Scientist: How does a binder grip a site where small hydrophobic side chains lie among charged groups and exposed backbone? It has to cover the greasy parts while giving any buried polar group a partner in place of water. Our target is a TIGR01244 family phosphatase from Pseudomonadota, and the binder is a 122-residue nanobody.

Target: MKIVEVTSRVAVSEQVGLADVPAIAAAGFKVLINNRPDGEAPGQPTSAEFAAAAAENGLKYVYYPVNGMNFPGPDLPALAAAFDNAEGPVLAFCRSGTRSINLWLATRSAEDMPVALRRARSLGYDLSFIGQR

Starting binder: QVQLQESGGGLVQAGGSLRLSCAVSGSDARILAMGWYRQAPGKQREFVASIIMRGFTDYRDSVKGRFTISRDNAKNTVYLQMNSLKPEDTAVYYCNAILSLGLGRGSLQEYWGQGTQVTVSS

Computed backbone of the complex, before any changes:
């Protein structure tokens, strides 16, 4: 599983497995954000399964599903709080990490946006989602 | 084969200092996190300190300000600088590492060292 550090407090990854949740918690992550809508692929664990696994491991779980039709989702202030007010590092995932990093960008203030964009670009992600605003 | 090798334990008087080291070998896999736990006789293993990502650190409250965790990524090594040691810090200290062993789901694996004894005399 590829995990990419975006800041000292935020990482994004490709699809997480249920078996990875204990190790994610043991690594020191405090919040797991699932940006991938249920049912996108065969064998994809459900949000309910992730919620249960996270609870068993003391990890806060946030389900914030987006695709090209509903980006940046219905409650950007709540997502910003999940990134910014966590008690420690946050891991957000989707299929490849692309939607998750675009969502993180969408939660950045206007003042921080130029630095945030440079970071996301240096990591090589497709930033089309945030650019369509 | 992944191996974690601790070093730097020993006997020290209260108020003294020790520096523990833990080196990860046997894999080119990316190390997601490293940390230290301790176990005193008759007690459960307890968290001491961890370092994740580019340097996010966390500490057990009773060691904050006295212990400092740091990481040398070039050497795949974590350090625990222990200052102002107290008799209550006496324990076997275990190194812990979380590695990403490959692509896809289920690839995160946790590893433990054999432990190193720290004894703080009054």

Colleague: All the structures and binding effects we discuss are computed predictions, not experimental measurements. The binder meets the target with its three variable loops, CDR1, CDR2 and CDR3. Numbering runs sequentially along each chain, without an antibody scheme.

Scientist: In CDR3, binder R105 lies against target Q15, V16 and G17 and hydrogen-bonds to the backbone of target G43. How does R105E change affinity?

Colleague: It is predicted to raise it, so this variant becomes the running best. E105 keeps the packing but loses the bond to G43, and binder G104 loses its backbone bond to target M1. These contacts don't explain the gain.

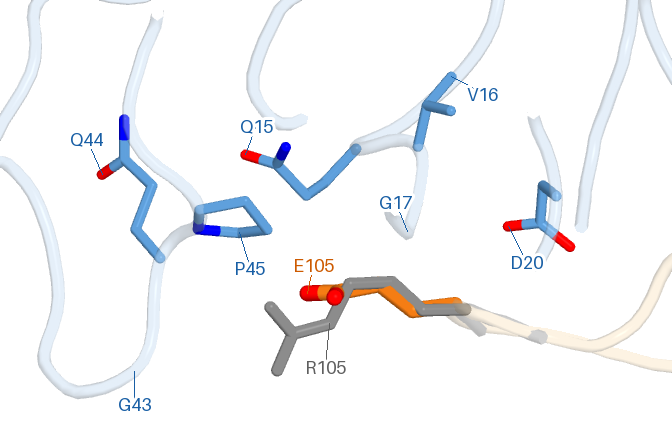
R105E near target Q15, V16, G17 and G43, with the old side chain gray, the new one orange and target residues blue. In every panel, a dashed line is a polar contact in that particular model; the text follows the consensus of the predictions, so the two can differ.

Scientist: Binder I98, also in CDR3, rests on A26 and A27 of a target helix. Is I98V bad news for binding?

Colleague: No, the prediction is good news, and we keep it. V98 touches both alanines and adds target A23. Being one carbon smaller may let it sit more snugly against the helix.

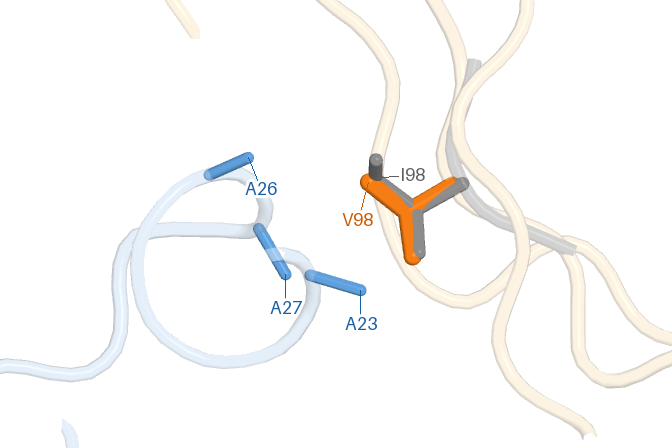
I98V beside target A23, A26 and A27.

Scientist: Binder L108 in CDR3 contacts target M1, I3, D20, A23 and I24, and its backbone bonds to D20. What would you expect from L108I?

Colleague: Expect much weaker binding. The variant can't be placed on the target with confidence, so there are no new contacts to read. Isoleucine branches closer to the backbone, which may not suit a spot that leucine fits.

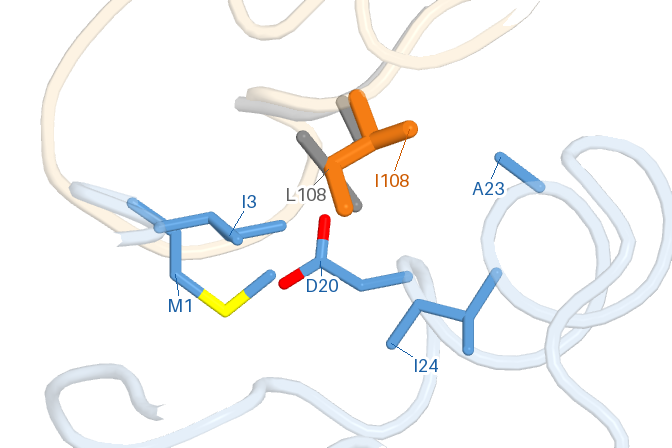
L108I among target M1, I3, D20, A23 and I24.

Scientist: Nearby, the backbone of binder G106 also hydrogen-bonds to target D20. Does G106R tend to improve or spoil binding?

Colleague: It is predicted to spoil it badly. R106 only grazes D20, binder G104 loses a backbone bond to target E14, and binder E105 leaves target Q15 and V16. A side chain here probably distorts this stretch of CDR3.

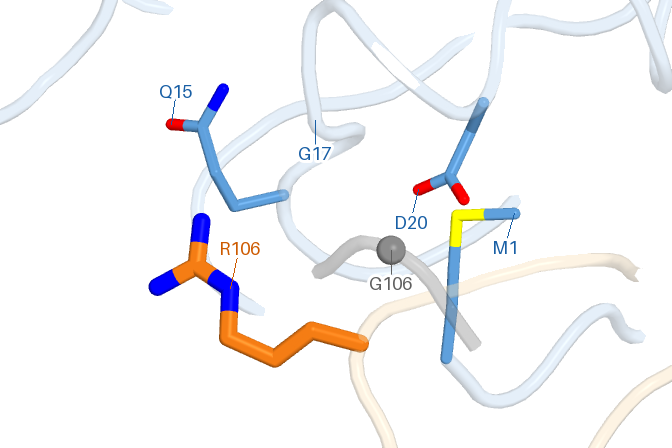
G106R near target M1, Q15, G17 and D20.

Scientist: In CDR2, binder M53 currently lies against target E5, R9, F29 and P89. Does the binder do better with M53G?

Colleague: No, predicted binding is far worse. G53 hardly reaches E5. Binder I52 loses target F29, and binder R54 loses its backbone bond to E5, though binder E110 gains target A26. Removing the side chain likely leaves a gap and loosens CDR2.

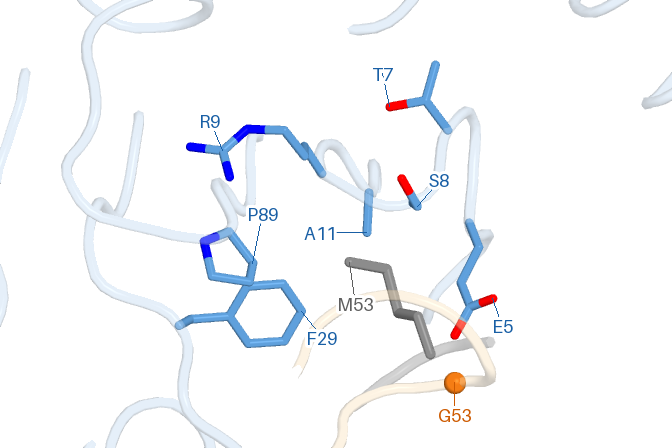
M53G with target E5, R9, F29 and P89.

Scientist: Binder V98 sits on target A23, A26 and A27. How does V98F change affinity?

Colleague: It lowers predicted affinity sharply. F98 touches the same alanines, but binder L32 in CDR1 loses target A27, and binder E105 loses target Q15 and V16. The ring may prop the surfaces apart, which fits valine also outdoing the larger isoleucine.

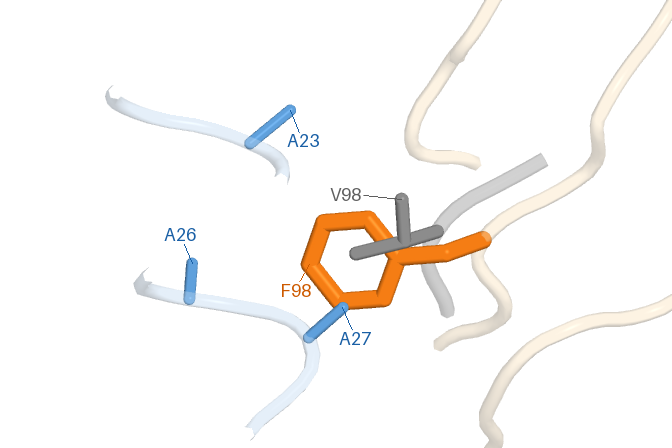
V98F beside target A23, A26 and A27.

Scientist: Binder L103 in CDR3 only brushes target M1. Is L103K bad news?

Colleague: Neither good nor bad, as modelled, so the running best keeps leucine. K103 makes only glancing contact with target M1 and E14. Probably neither side chain is engaged enough for its chemistry to matter much.

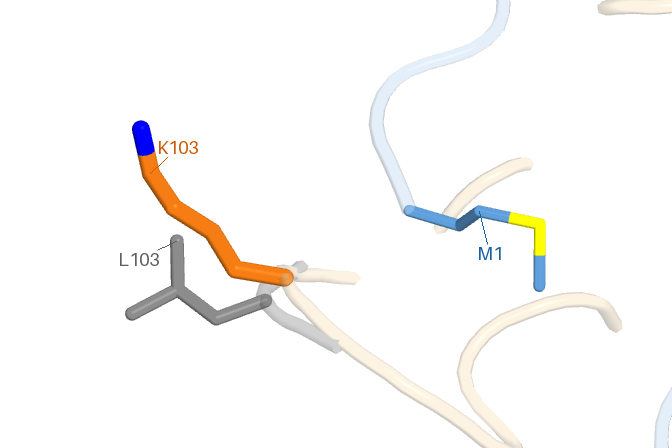
L103K near target M1.

Scientist: Binder I52 in CDR2 meets target A27, G28 and F29. What would you expect from I52L?

Colleague: Expect stronger binding, and it joins R105E and I98V in the running best. L52 keeps A27 and F29 and trades G28 for target P89. Binder L32 loses target F29, and binder F56 loses target G88. Leucine's shape may bridge the hydrophobic surface from A27 to P89 well enough to outweigh those losses.

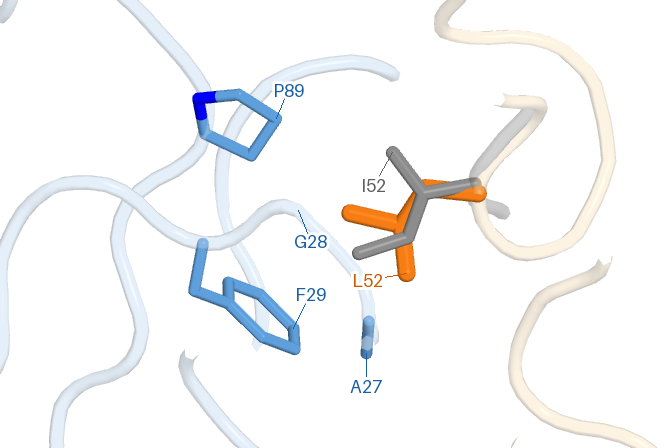
I52L with target A27, G28, F29 and P89.

Scientist: In CDR3, binder S107 hydrogen-bonds to the backbone of target M1, while its own backbone bonds to target D20. Does S107K improve or spoil binding?

Colleague: It spoils it in the prediction. K107 retains the bond to D20 but loses the one to M1. Serine's short hydroxyl seems well placed for that backbone, whereas lysine's amine probably lies too far out.

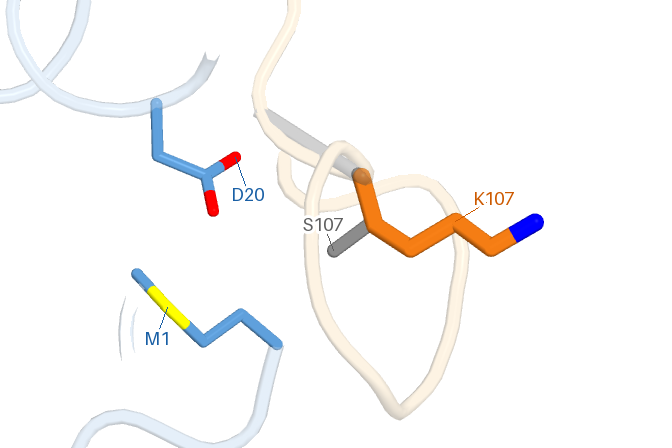
S107K near target M1 and D20.

Scientist: Further along CDR3, binder E110 leans on target A26. Does the binder hold on better with E110D?

Colleague: No, it is predicted to do far worse, and no reliable bound arrangement emerges. The charge is the same, so the shorter reach may matter, but that modest contact hardly explains so large an effect.

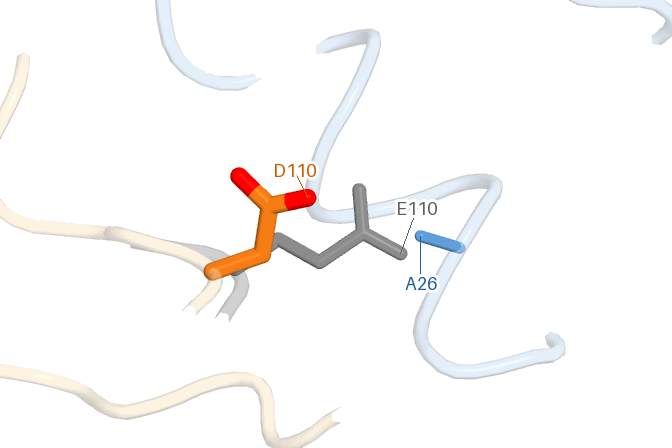
E110D beside target A26.

Scientist: Back to binder L108, nestled among target M1, I3, D20, A23 and I24. How does L108N change affinity?

Colleague: Computed affinity falls steeply, and the binder's placement becomes uncertain. Asparagine would put a polar amide into mostly hydrophobic surroundings. Together with L108I, this suggests the spot needs both leucine's greasiness and its shape.

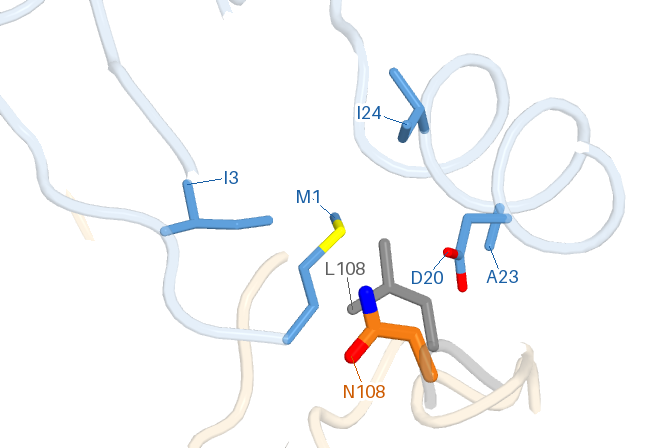
L108N laid onto the earlier design's pose, with target M1, I3, D20, A23 and I24.

Scientist: Binder G104 in CDR3 makes a backbone hydrogen bond to target E14. Is G104A bad news?

Colleague: Yes, very bad news for predicted binding. A104 bonds to the backbone of target M1 instead, binder L103 gains a similar bond, and binder E105 loses target V16. Even a methyl group may force a less favorable loop shape, despite the new bonds.

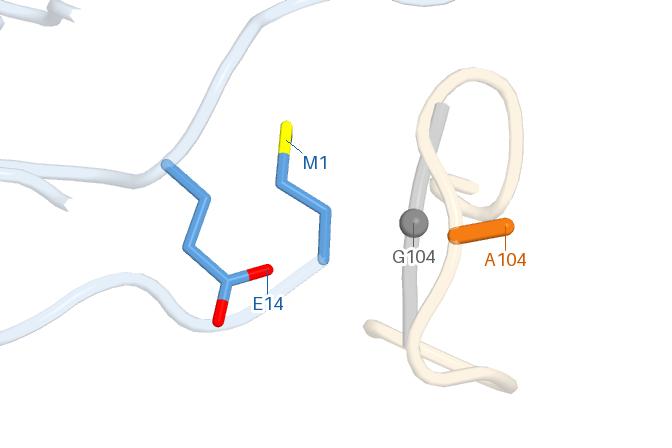
G104A near target M1 and E14.

Scientist: Binder F56 in CDR2 now rests against target R9 and P89. What would you expect from F56Y?

Colleague: Expect stronger binding, so the running best takes it on. Y56 preserves both contacts and adds a hydrogen bond to R9. The likely benefit is a hydroxyl that finds a polar partner while the ring keeps its packing.

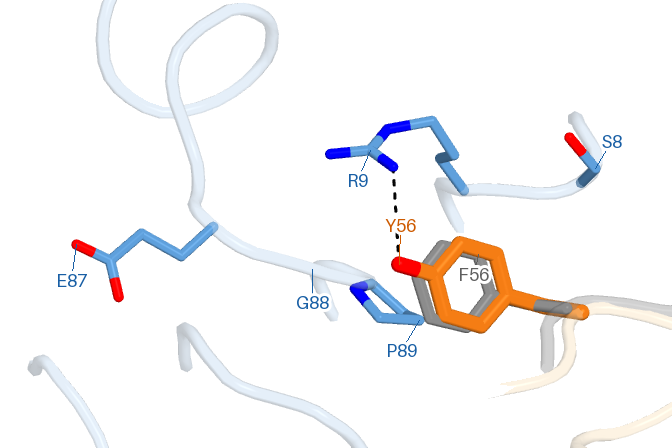
F56Y with target S8, R9, E87, G88 and P89.

Scientist: Take binder G104 again, with its backbone bond to target E14. Does G104L improve or spoil binding?

Colleague: It spoils modelled binding severely. L104 switches to a backbone bond with target M1, binder M53 loses target A11, and binder Y56 loses its bond to target R9. Alanine makes the same switch, so I suspect the loop depends on glycine's backbone freedom.

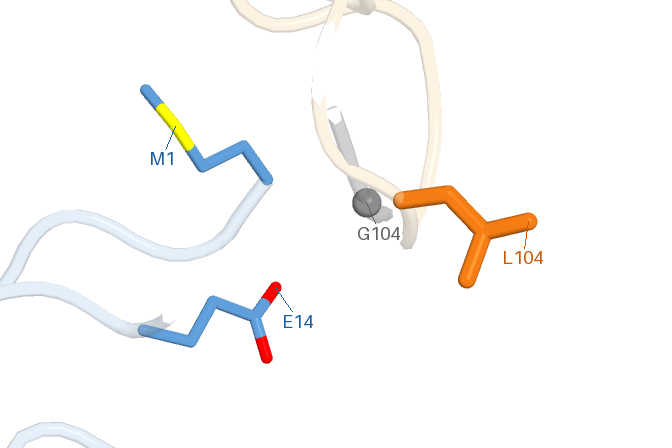
G104L near target M1 and E14.

Scientist: In the running best, binder M53 touches target E5, A11 and F29. Is binding better with M53F?

Colleague: No, it is predicted to be about the same, so methionine stays. F53 keeps those contacts and adds target I3, and binder Y56 gains target S8, but binder L32 and L52 both lose target A27. Gains and losses may cancel. Either large hydrophobic residue seems to fill the space that glycine leaves empty.

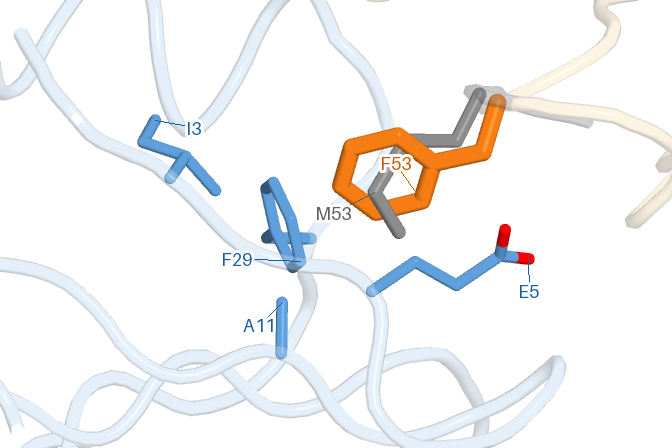
M53F among target I3, E5, A11 and F29.

Scientist: Binder E105 lies along the target loop at Q15, V16 and G17. How does E105D change affinity?

Colleague: It is predicted to lower it greatly. D105 gives up that packing and just skims target D20. Binder G104 and Y56 lose their bonds to target E14 and R9, respectively, and binder M53 loses target A11, though binder L32 regains target F29. Glutamate and arginine both reach the loop, so aspartate is probably too short. Negative charge alone isn't enough.

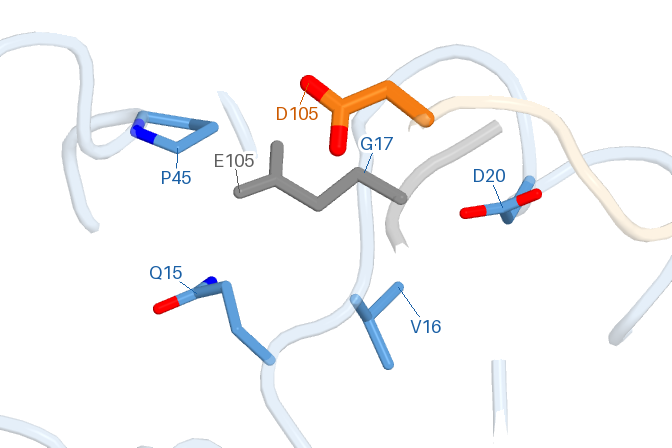
E105D near target Q15, V16, G17 and D20.

Scientist: Binder G106 holds target D20 through its backbone. Is G106I bad news?

Colleague: Yes, expected binding is far weaker, with no dependable picture of the complex. As with arginine, the loop may lack room for the side chain, or need a bend that glycine adopts more easily.

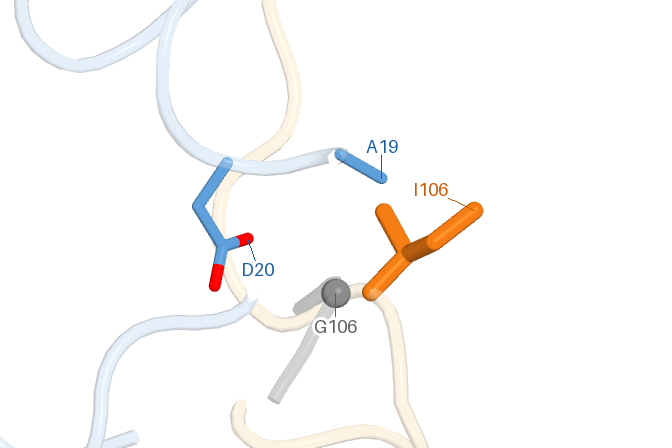
G106I beside target A19 and D20.

Scientist: Which design comes out best overall?

Colleague: The one carrying I52L, F56Y, I98V and R105E. It is predicted to bind far better than the starting binder, and its interface is modelled with confidence.

Final binder: QVQLQESGGGLVQAGGSLRLSCAVSGSDARILAMGWYRQAPGKQREFVASILMRGYTDYRDSVKGRFTISRDNAKNTVYLQMNSLKPEDTAVYYCNAVLSLGLGEGSLQEYWGQGTQVTVSS

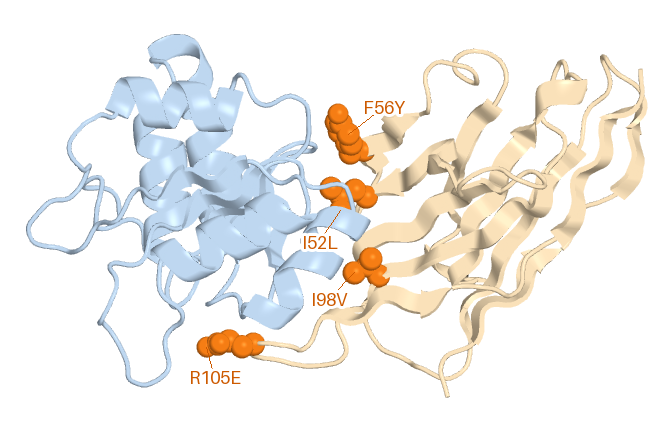
The whole final complex, with the target pale blue, the binder pale orange and the side chains that differ from the start as orange spheres.

Scientist: What does this target want from a binder?

Colleague: The predictions favor closely fitted hydrophobic side chains. Binder position 108 wants leucine against target M1, I3, A23 and I24, and position 98 does best with a small valine on the helix alanines. In CDR2, they favor leucine at 52, a large hydrophobic residue such as methionine or phenylalanine at 53, and tyrosine at 56 to pack against and hydrogen-bond to target R9.

They also favor a CDR3 that keeps its shape and polar contacts. That means glycines at binder 104 and 106 bonding to target E14 and D20, serine at 107 for the backbone of target M1, and glutamate's length at 105 and 110. Binder R30 bonds to the backbone of target I3, and binder R54 forms a salt bridge with target E5, but no variant tests their worth.

On these predictions, avoid adding side chains at those glycines, shortening either glutamate, putting lysine at 107, crowding 98 or emptying 53. Don't assume that a similar residue will substitute, either: swapping isoleucine for leucine at 108 keeps the size and hydrophobicity, yet sharply weakens predicted binding.